User: What is the target, and where does the binder sit?

Reply: The target is an Hpt domain-containing protein from Lachnospiraceae, and the modelled site is a mostly helical surface. Every effect on binding described here, like every structure, comes from computation rather than experiment.

User: The binder is a nanobody, and each chain is numbered sequentially, without an antibody scheme.

Target: MTLQELYEKLGGNYEGILERFGKEERIQRFVLLFLKDDSYDLFLGEFEKQNISEAFRAIHTLKGVCMNLGFEALFAPVNEITEALRREDLQKGEEWKESLVSEYKRHIELIRKYERECHGC

Starting nanobody: QVQLVESGGGLVQAGGSLRLSCAASGSISDITEYGWYRQAPGKQRELVAAIMSPSMVLYADSVKGRFTISRDNAKNTVYLQMNSLKPGDTAVYYCNLDASEDREAREYWGQGTQVTVSS

The two are predicted to dock like this:
Amino acid sequence: MTLQELYEKLGGNYEGILERFGKEERIQRFVLLFLKDDSYDLFLGEFEKQNISEAFRAIHTLKGVCMNLGFEALFAPVNEITEALRREDLQKGEEWKESLVSEYKRHIELIRKYERECHGC
Amino acid sequence: QVQLVESGGGLVQAGGSLRLSCAASGSISDITEYGWYRQAPGKQRELVAAIMSPSMVLYADSVKGRFTISRDNAKNTVYLQMNSLKPGDTAVYYCNLDASEDREAREYWGQGTQVTVSS
């Protein structure tokens, strides 16, 4: 699977990201580093404890990562939760949690598949 | 309005160190990435370092092991510690940041700070 094919399956913005980073190798390095980012797990843990301040910091970090990597499909539920928690609206945040979990899992599974097929990563 | 204020540039002998700072001020929604770029006379602007999160940091190969990027989210400030400077590091260094606004990335640039490394 190529990096462009990965982005097509993710529903991401490959052309915009290539324009931003200029080199496919650099994009690839950041995409693979995403597998090690802790912000999703931190968000879920703090959100389940209803710790709004820490949950917001975590989801806000994840939003920035999604934006910079062009993960538009994951960005959607991430952004909705970010804005809900900015307003301290736990109920609205909860409404988007299932969508976030589904999209995040899908992204991780596809990126791990890409990593296994990318013999020089 | 977002303003980037760079500082820390100057003239230094080869083998010396400099620390660049870039403070972002104004109304910023969500800062998603900081970066340092440089442009030597007659050359294209190149990425030096970028940071999205504590675990997502990139360096240009030419500076890896010598330069360290870091950020202070409480101060909306990014730093570039430059050690073991070489004449080839002479350039104008630009601070860059990306921020989120209504699901669109917005990119901001500083005015640049000169770094000159004498042999």

Is the S55H+L58I mutant a stronger binder than the start?

Reply: The start has no reliable pose, so the partners of its CDR2 residues Ser55 and Leu58 are unknown. Predicted binding is equivalent. The mutant cannot be placed reliably either, and the start remains the current lead.

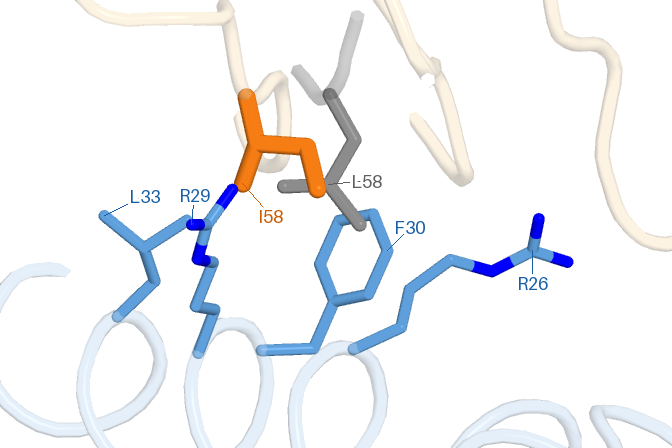
L58I is shown with target Arg26, Arg29, Phe30 and Leu33, the old side chain in gray, the new in orange and target residues in blue. Here and below, any dashes link polar atoms that lie close in one sampled model; the text follows the consensus of the predictions, so the two can differ.

User: How does M52P+L58A+E104R+A105S alter recognition of the target?

Reply: These CDR2 and CDR3 residues have no dependable contacts beforehand. Predicted recognition worsens. The pose stays uncertain, so no single mutation can be blamed.

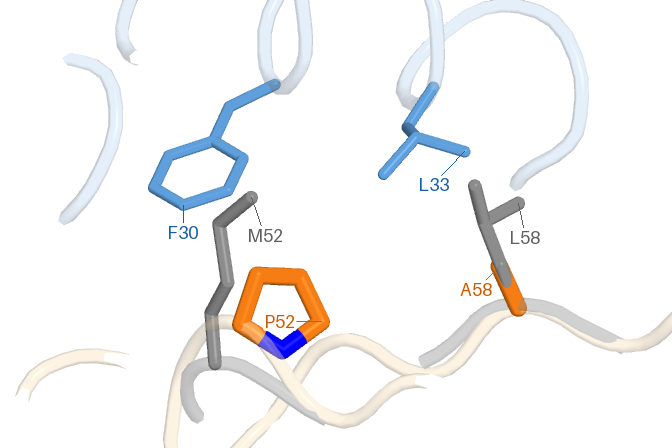
M52P+L58A appears with target Phe30 and Leu33, the old binder laid onto the new pose.

User: Is E33N+S100L expected to enhance or reduce affinity?

Reply: Binder Glu33 in CDR1 and Ser100 in CDR3 have no assignable partners. The pair is expected to do neither, and the placement remains unresolved.

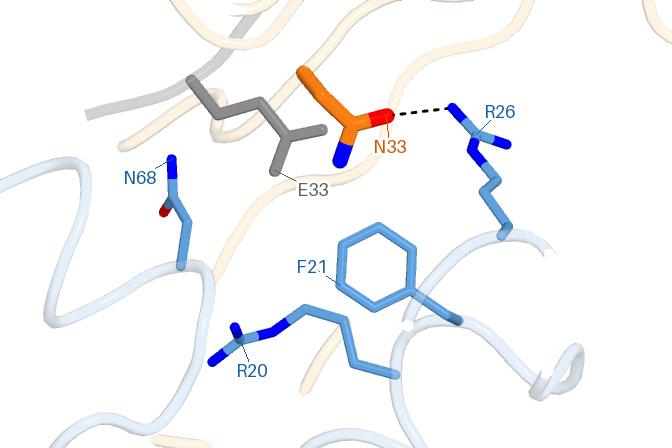
E33N is shown with target Arg20, Phe21, Arg26 and Asn68.

User: Does S53T+L58P raise, lower or preserve binding?

Reply: What these CDR2 residues touch in the start is unclear. The pair lowers predicted binding. Proline may strain the backbone, but there is no trustworthy pose to support that.

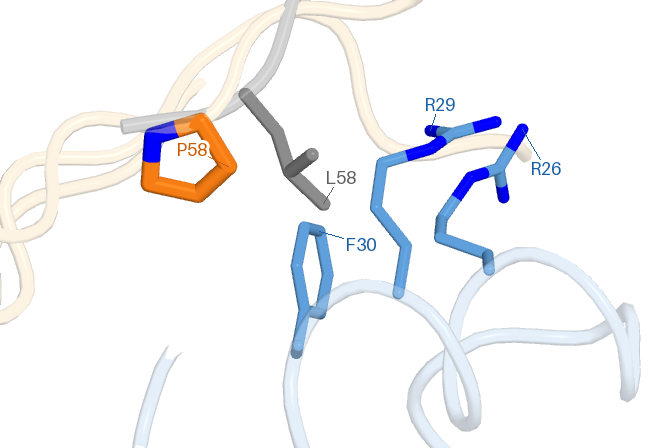
L58P is shown with target Arg26, Arg29 and Phe30.

User: Does the S100H mutant lose affinity?

Reply: Binder Ser100 has no established partner. The mutant gains predicted affinity and becomes the current lead. His100 rests against target Met67, suggesting that its ring gives CDR3 a foothold.

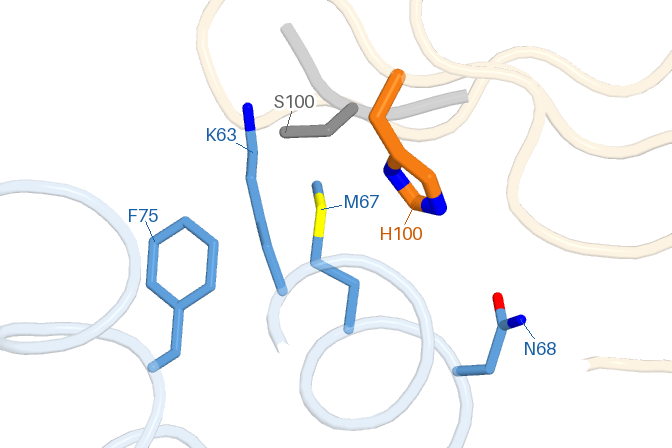
S100H is shown with target Lys63, Met67, Asn68 and Phe75.

User: Is the I31M mutant stronger than the current lead?

Reply: Ile31 in CDR1 makes no consistent target contact. Predicted binding is equivalent, so the lead stands. Met31 reaches target Gly64 and Met67, and binder Glu33 meets target Phe21, but these added contacts bring no evident benefit.

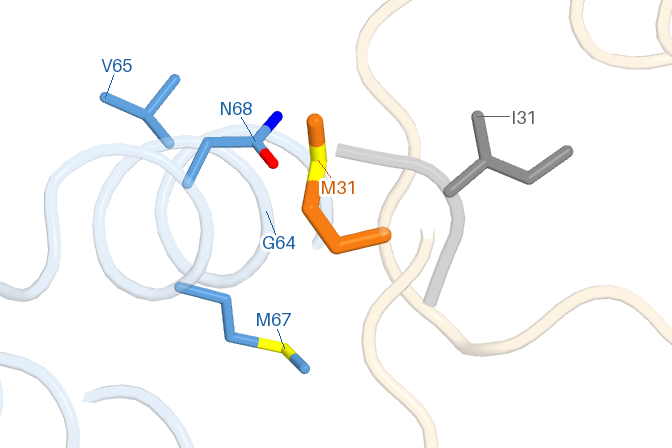
I31M appears with target Gly64, Val65, Met67 and Asn68, the old binder laid onto the new pose.

User: How does M52A+D98N alter recognition?

Reply: Binder Met52 lies against target Phe21, Phe30, Asn68 and Leu69, while CDR3 Asp98 grazes target Arg20 and Asn68. Modelled recognition worsens, and the pair is dropped. The pose becomes uncertain, plausibly because alanine removes a hydrophobic anchor, though Asn98 may contribute.

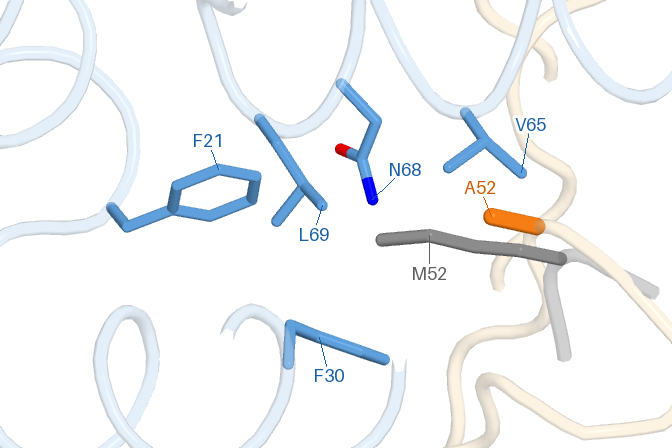
M52A is shown with target Phe21, Phe30, Val65, Asn68 and Leu69.

User: Is I31M+T32G expected to enhance or reduce affinity?

Reply: In CDR1, Ile31 lacks a steady partner and Thr32 touches target Gly64. The pair is expected to be enhancing and joins the lead. Met31 now meets target His60, and Gly32 brushes target Asn68. Since I31M alone is neutral, glycine appears to make the difference, perhaps by letting the loop reposition the methionine.

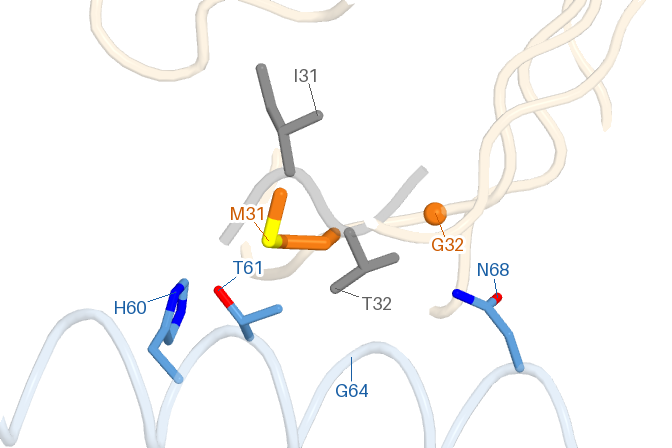
I31M+T32G is shown with target His60, Thr61, Gly64 and Asn68.

User: Does E33L+D98S raise, lower or preserve binding?

Reply: Binder Glu33 sits against target Phe21 and Phe30, and binder Asp98 forms a salt bridge with target Arg20. Predicted binding rises, and both mutations are kept. Leu33 touches the same rings, which probably suit it better than a carboxylate. Ser98 hydrogen-bonds to Arg20 through both backbone and side chain. Binder Met31 also gains target Gly64, and binder Ser55 bonds to target Asp37, so the credit cannot be divided.

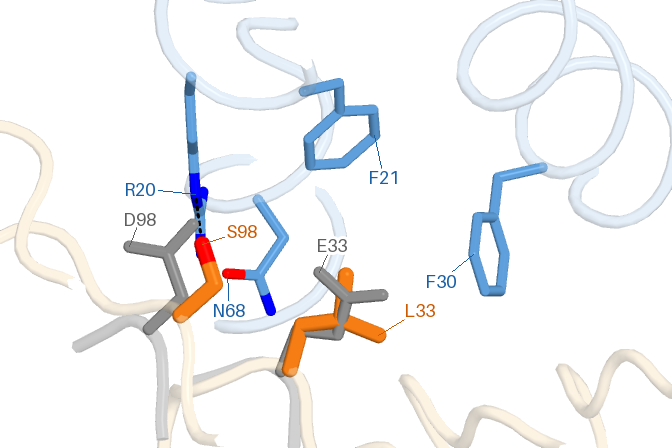
E33L+D98S is shown with target Arg20, Phe21, Phe30 and Asn68.

User: Does the I28D+S55V+S98Q+A99S mutant lose affinity?

Reply: Binder Ser55 and Ser98 make those hydrogen bonds, Ala99 grazes target Arg20, and CDR1 Ile28 has no regular partner. Predicted affinity increases, making this the current lead. Val55 leans on target Asp37, and Gln98 only skims target Arg20, Phe21 and Asn68. Binder Asp28 and Ser99 make no lasting contact. With hydrogen bonds lost, the contacts do not explain the gain.

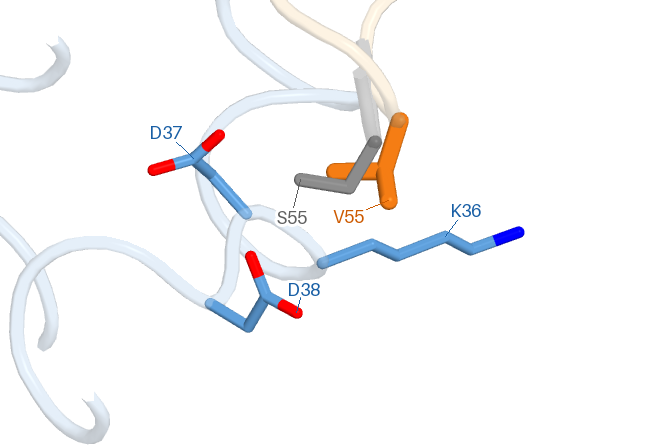
S55V is shown with target Lys36, Asp37 and Asp38.

User: Is the L58Y+Q98T mutant a stronger binder?

Reply: Binder Leu58 nestles against target Arg29, Phe30 and Leu33, while Gln98 has only those light contacts. The mutant is predicted to be far weaker. Thr98 contacts target Arg20, but Tyr58 loses target Leu33. Hydrogen bonds from binder framework Tyr37 to target Arg26 and from the binder Tyr59 backbone to target Arg29 also disappear. The bulky ring may fit poorly, although its effect is not isolated.

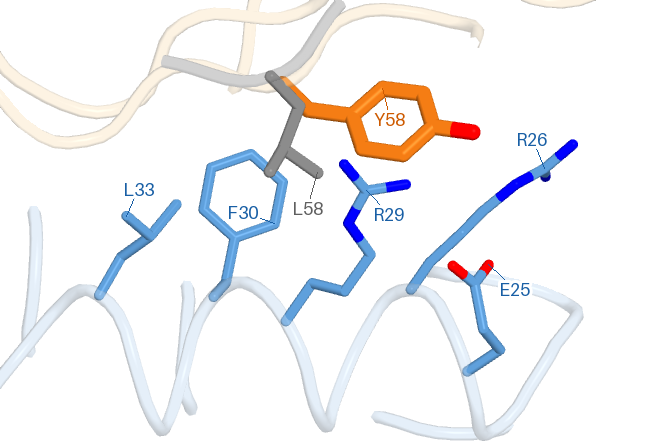
L58Y is shown with target Glu25, Arg26, Arg29, Phe30 and Leu33.

User: How does L58R+Y59N alter recognition?

Reply: The lead retains Leu58 on that patch and the Tyr59 backbone bond to target Arg29. Predicted recognition worsens greatly. Arg58 keeps leucine's three partners but brings positive charge near Arg29, while Asn59 loses contact. A similar like-charge approach by binder Lys64 disappears, so repulsion is an uncertain explanation, and losing the tyrosine may matter.

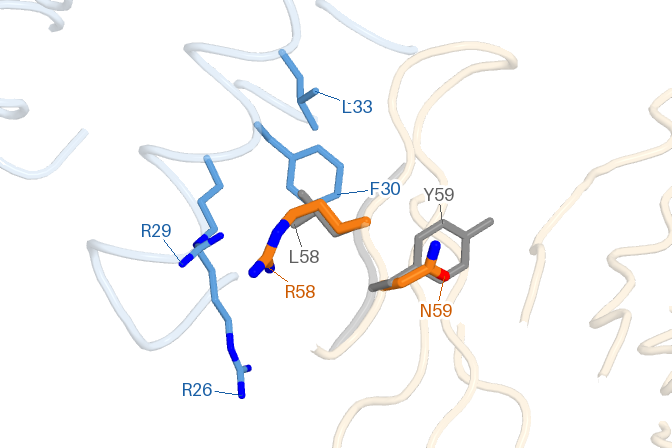
L58R+Y59N is shown with target Arg26, Arg29, Phe30 and Leu33.

User: Is L33Y+V55F expected to enhance or reduce affinity?

Reply: Binder Leu33 contacts target Phe21 and Phe30, and Val55 contacts target Asp37. The pair is expected to do neither and is not kept. Tyr33 trades target Phe30 for Asn68, while Phe55 shifts to target Lys36 and Asp38. The larger rings seem mostly to exchange contacts.

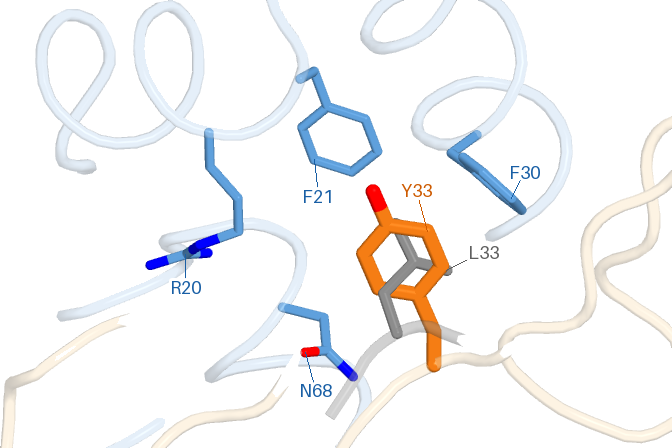
L33Y is shown with target Arg20, Phe21, Phe30 and Asn68.

User: Does M52S+A105I raise, lower or preserve binding?

Reply: Binder Met52 sits among target Phe30, Val65, Asn68 and Leu69, and Ala105 touches target Arg20. Predicted binding falls sharply. Ile105 retains Arg20, but Ser52 reaches only Asn68, with a hydrogen bond. New bonds from the CDR1 backbone to Asn68 accompany losses elsewhere. Removing methionine from the hydrophobic patch is the likeliest cause.

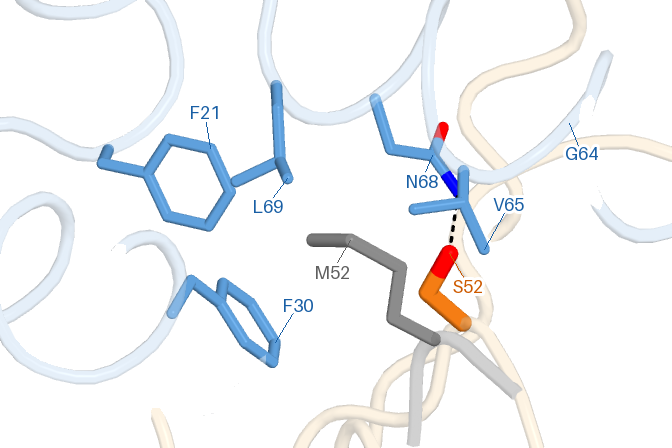
M52S is shown with target Phe21, Phe30, Val65, Asn68 and Leu69.

User: Does the V57W mutant lose affinity?

Reply: Val57 in CDR2 only brushes target Leu33. Yes, predicted affinity is lost. Trp57 merely skims target Arg29, Phe30 and Leu33. Binder Leu58 trades target Leu33 for Arg26, and binder Tyr37 and Tyr59 lose their hydrogen bonds, although Gln98 gains bonds to target Arg20. The added bulk probably disturbs its neighbours' fit.

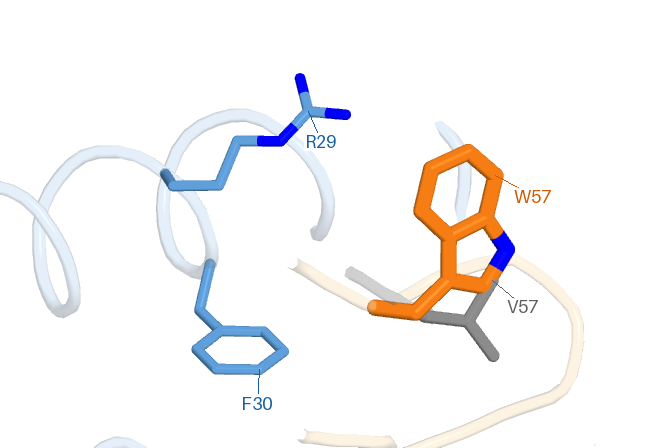
V57W is shown with target Arg29 and Phe30.

User: Is the V55H+H100Y mutant stronger than the current lead?

Reply: Binder Val55 touches target Asp37. Binder His100 lies against target Arg20 and Met67, hydrogen-bonding to the former and to the latter's backbone. The mutant is predicted to be stronger and takes the lead. His55 contacts target Lys36 and Asp38, bonding to Asp38. Tyr100 covers target Ile17 and Arg20 and bonds to Asn13. Binder Met31 and Glu101 take up Met67, and the Gln98 backbone bonds to Arg20. Both new rings combine packing with a polar bond, so either could be helping.

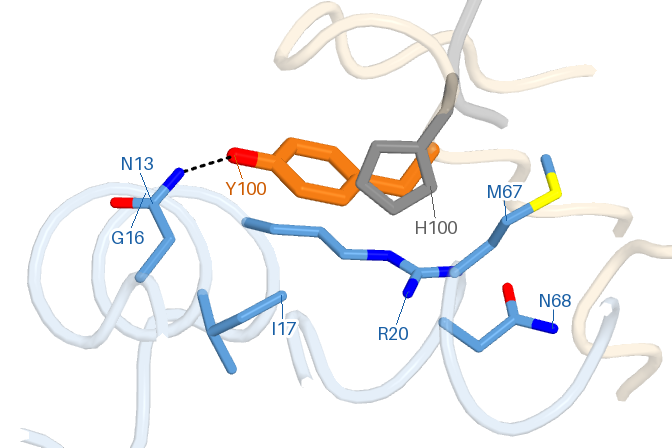
H100Y is shown with target Asn13, Ile17, Arg20 and Met67.

User: How does L33A+L58A alter recognition?

Reply: Binder Leu33 covers target Phe21 and Phe30, and binder Leu58 covers target Arg29, Phe30 and Leu33. Modelled recognition becomes much worse. Ala33 touches only target Asn68, and Ala58 only Phe30, while binder Met31 and Tyr37 lose hydrogen bonds. Two methyl groups are probably too small to cover this hydrophobic surface.

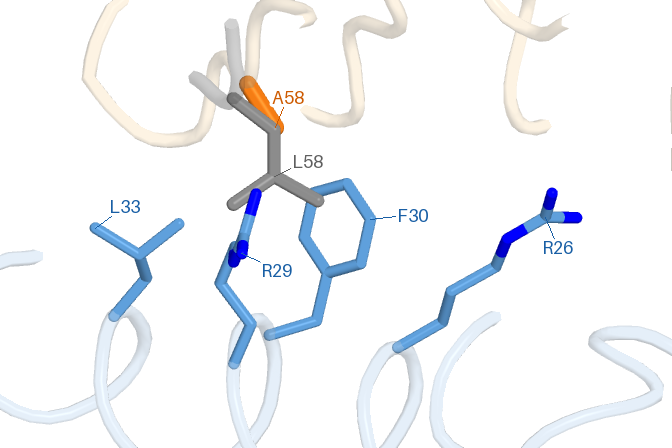
L58A is shown with target Arg26, Arg29, Phe30 and Leu33.

User: Is A50K+S53N expected to enhance or reduce affinity?

Reply: In CDR2, Ala50 grazes target Phe30 and Ser53 hydrogen-bonds to target Asp37. The pair is expected to be strongly reducing. Asn53 keeps the bond, but Lys50 presses on Phe30, which binder Leu33 no longer reaches. Binder Tyr37 and His55 also lose contacts. A long, charged side chain crowding the aromatic patch is a plausible cause.

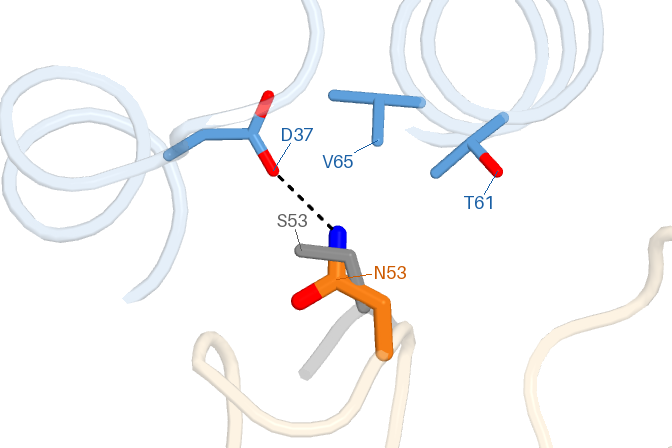
S53N is shown with target Asp37, Thr61 and Val65.

User: Does the L33I+L58R mutant lose affinity?

Reply: The two binder leucines together cover target Phe21, Arg29, Phe30 and Leu33. No, predicted affinity is preserved, and the lead is unchanged. Ile33 and Arg58 retain those partners, despite like charge near Arg29 and lost hydrogen bonds from binder Tyr37, Tyr59 and Tyr100. Arginine's aliphatic stem may stand in for leucine. This casts suspicion on Y59N in the earlier pair, although the backgrounds differ.

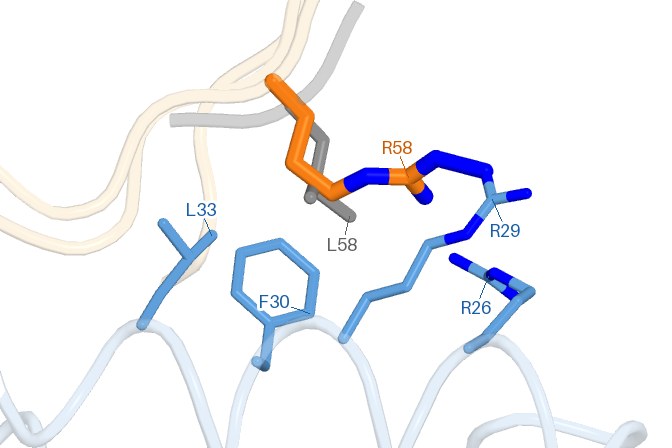
L58R is shown with target Arg26, Arg29, Phe30 and Leu33.

User: Which design is best overall?

Reply: It is the current lead, which carries I28D+I31M+T32G+E33L+S55H+D98Q+A99S+S100Y relative to the start. It is predicted to bind far better, with a confidently modelled interface.

Its sequence: QVQLVESGGGLVQAGGSLRLSCAASGSDSDMGLYGWYRQAPGKQRELVAAIMSPHMVLYADSVKGRFTISRDNAKNTVYLQMNSLKPGDTAVYYCNLQSYEDREAREYWGQGTQVTVSS

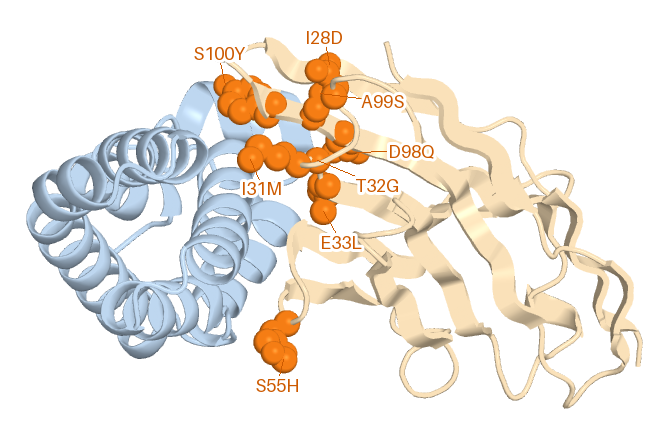
The whole complex shows the target in pale blue and the binder in pale orange, with side chains that differ from the start as orange spheres.

User: What does this target want from a binder?

Reply: The predictions favor hydrophobic coverage of target Phe21, Phe30, Leu33, Phe34, Val65 and Leu69. Binder Leu33, Met52, Met56 and Leu58 supply it with medium or long nonpolar side chains, all touching Phe30. Binder Met31, next to a flexible Gly32, extends the packing over target His60, Lys63, Gly64 and Met67.

Around that core, they favor polar groups. Binder Ser53 and His55 hydrogen-bond to target Asp37 and Asp38 respectively, while binder Tyr100 offers a ring to target Ile17 and Arg20 and a hydrogen bond to Asn13. Binder Arg103 forms a salt bridge with target Glu72, though neither it nor binder Met56 is probed by mutation. Binder Tyr37 and the backbones of Tyr59 and Gln98 bond to target arginines, but the first two bonds can go without a predicted penalty.

The predictions disfavor shrinking binder Met52 or both core leucines, and placing tryptophan at binder position 57. Binder Lys50, Tyr58, Pro58 and Asn59 also look risky, though each appears only alongside another mutation. Above all, they favor keeping the hydrophobic patch covered, since added hydrogen bonds do not appear to make up for uncovering it.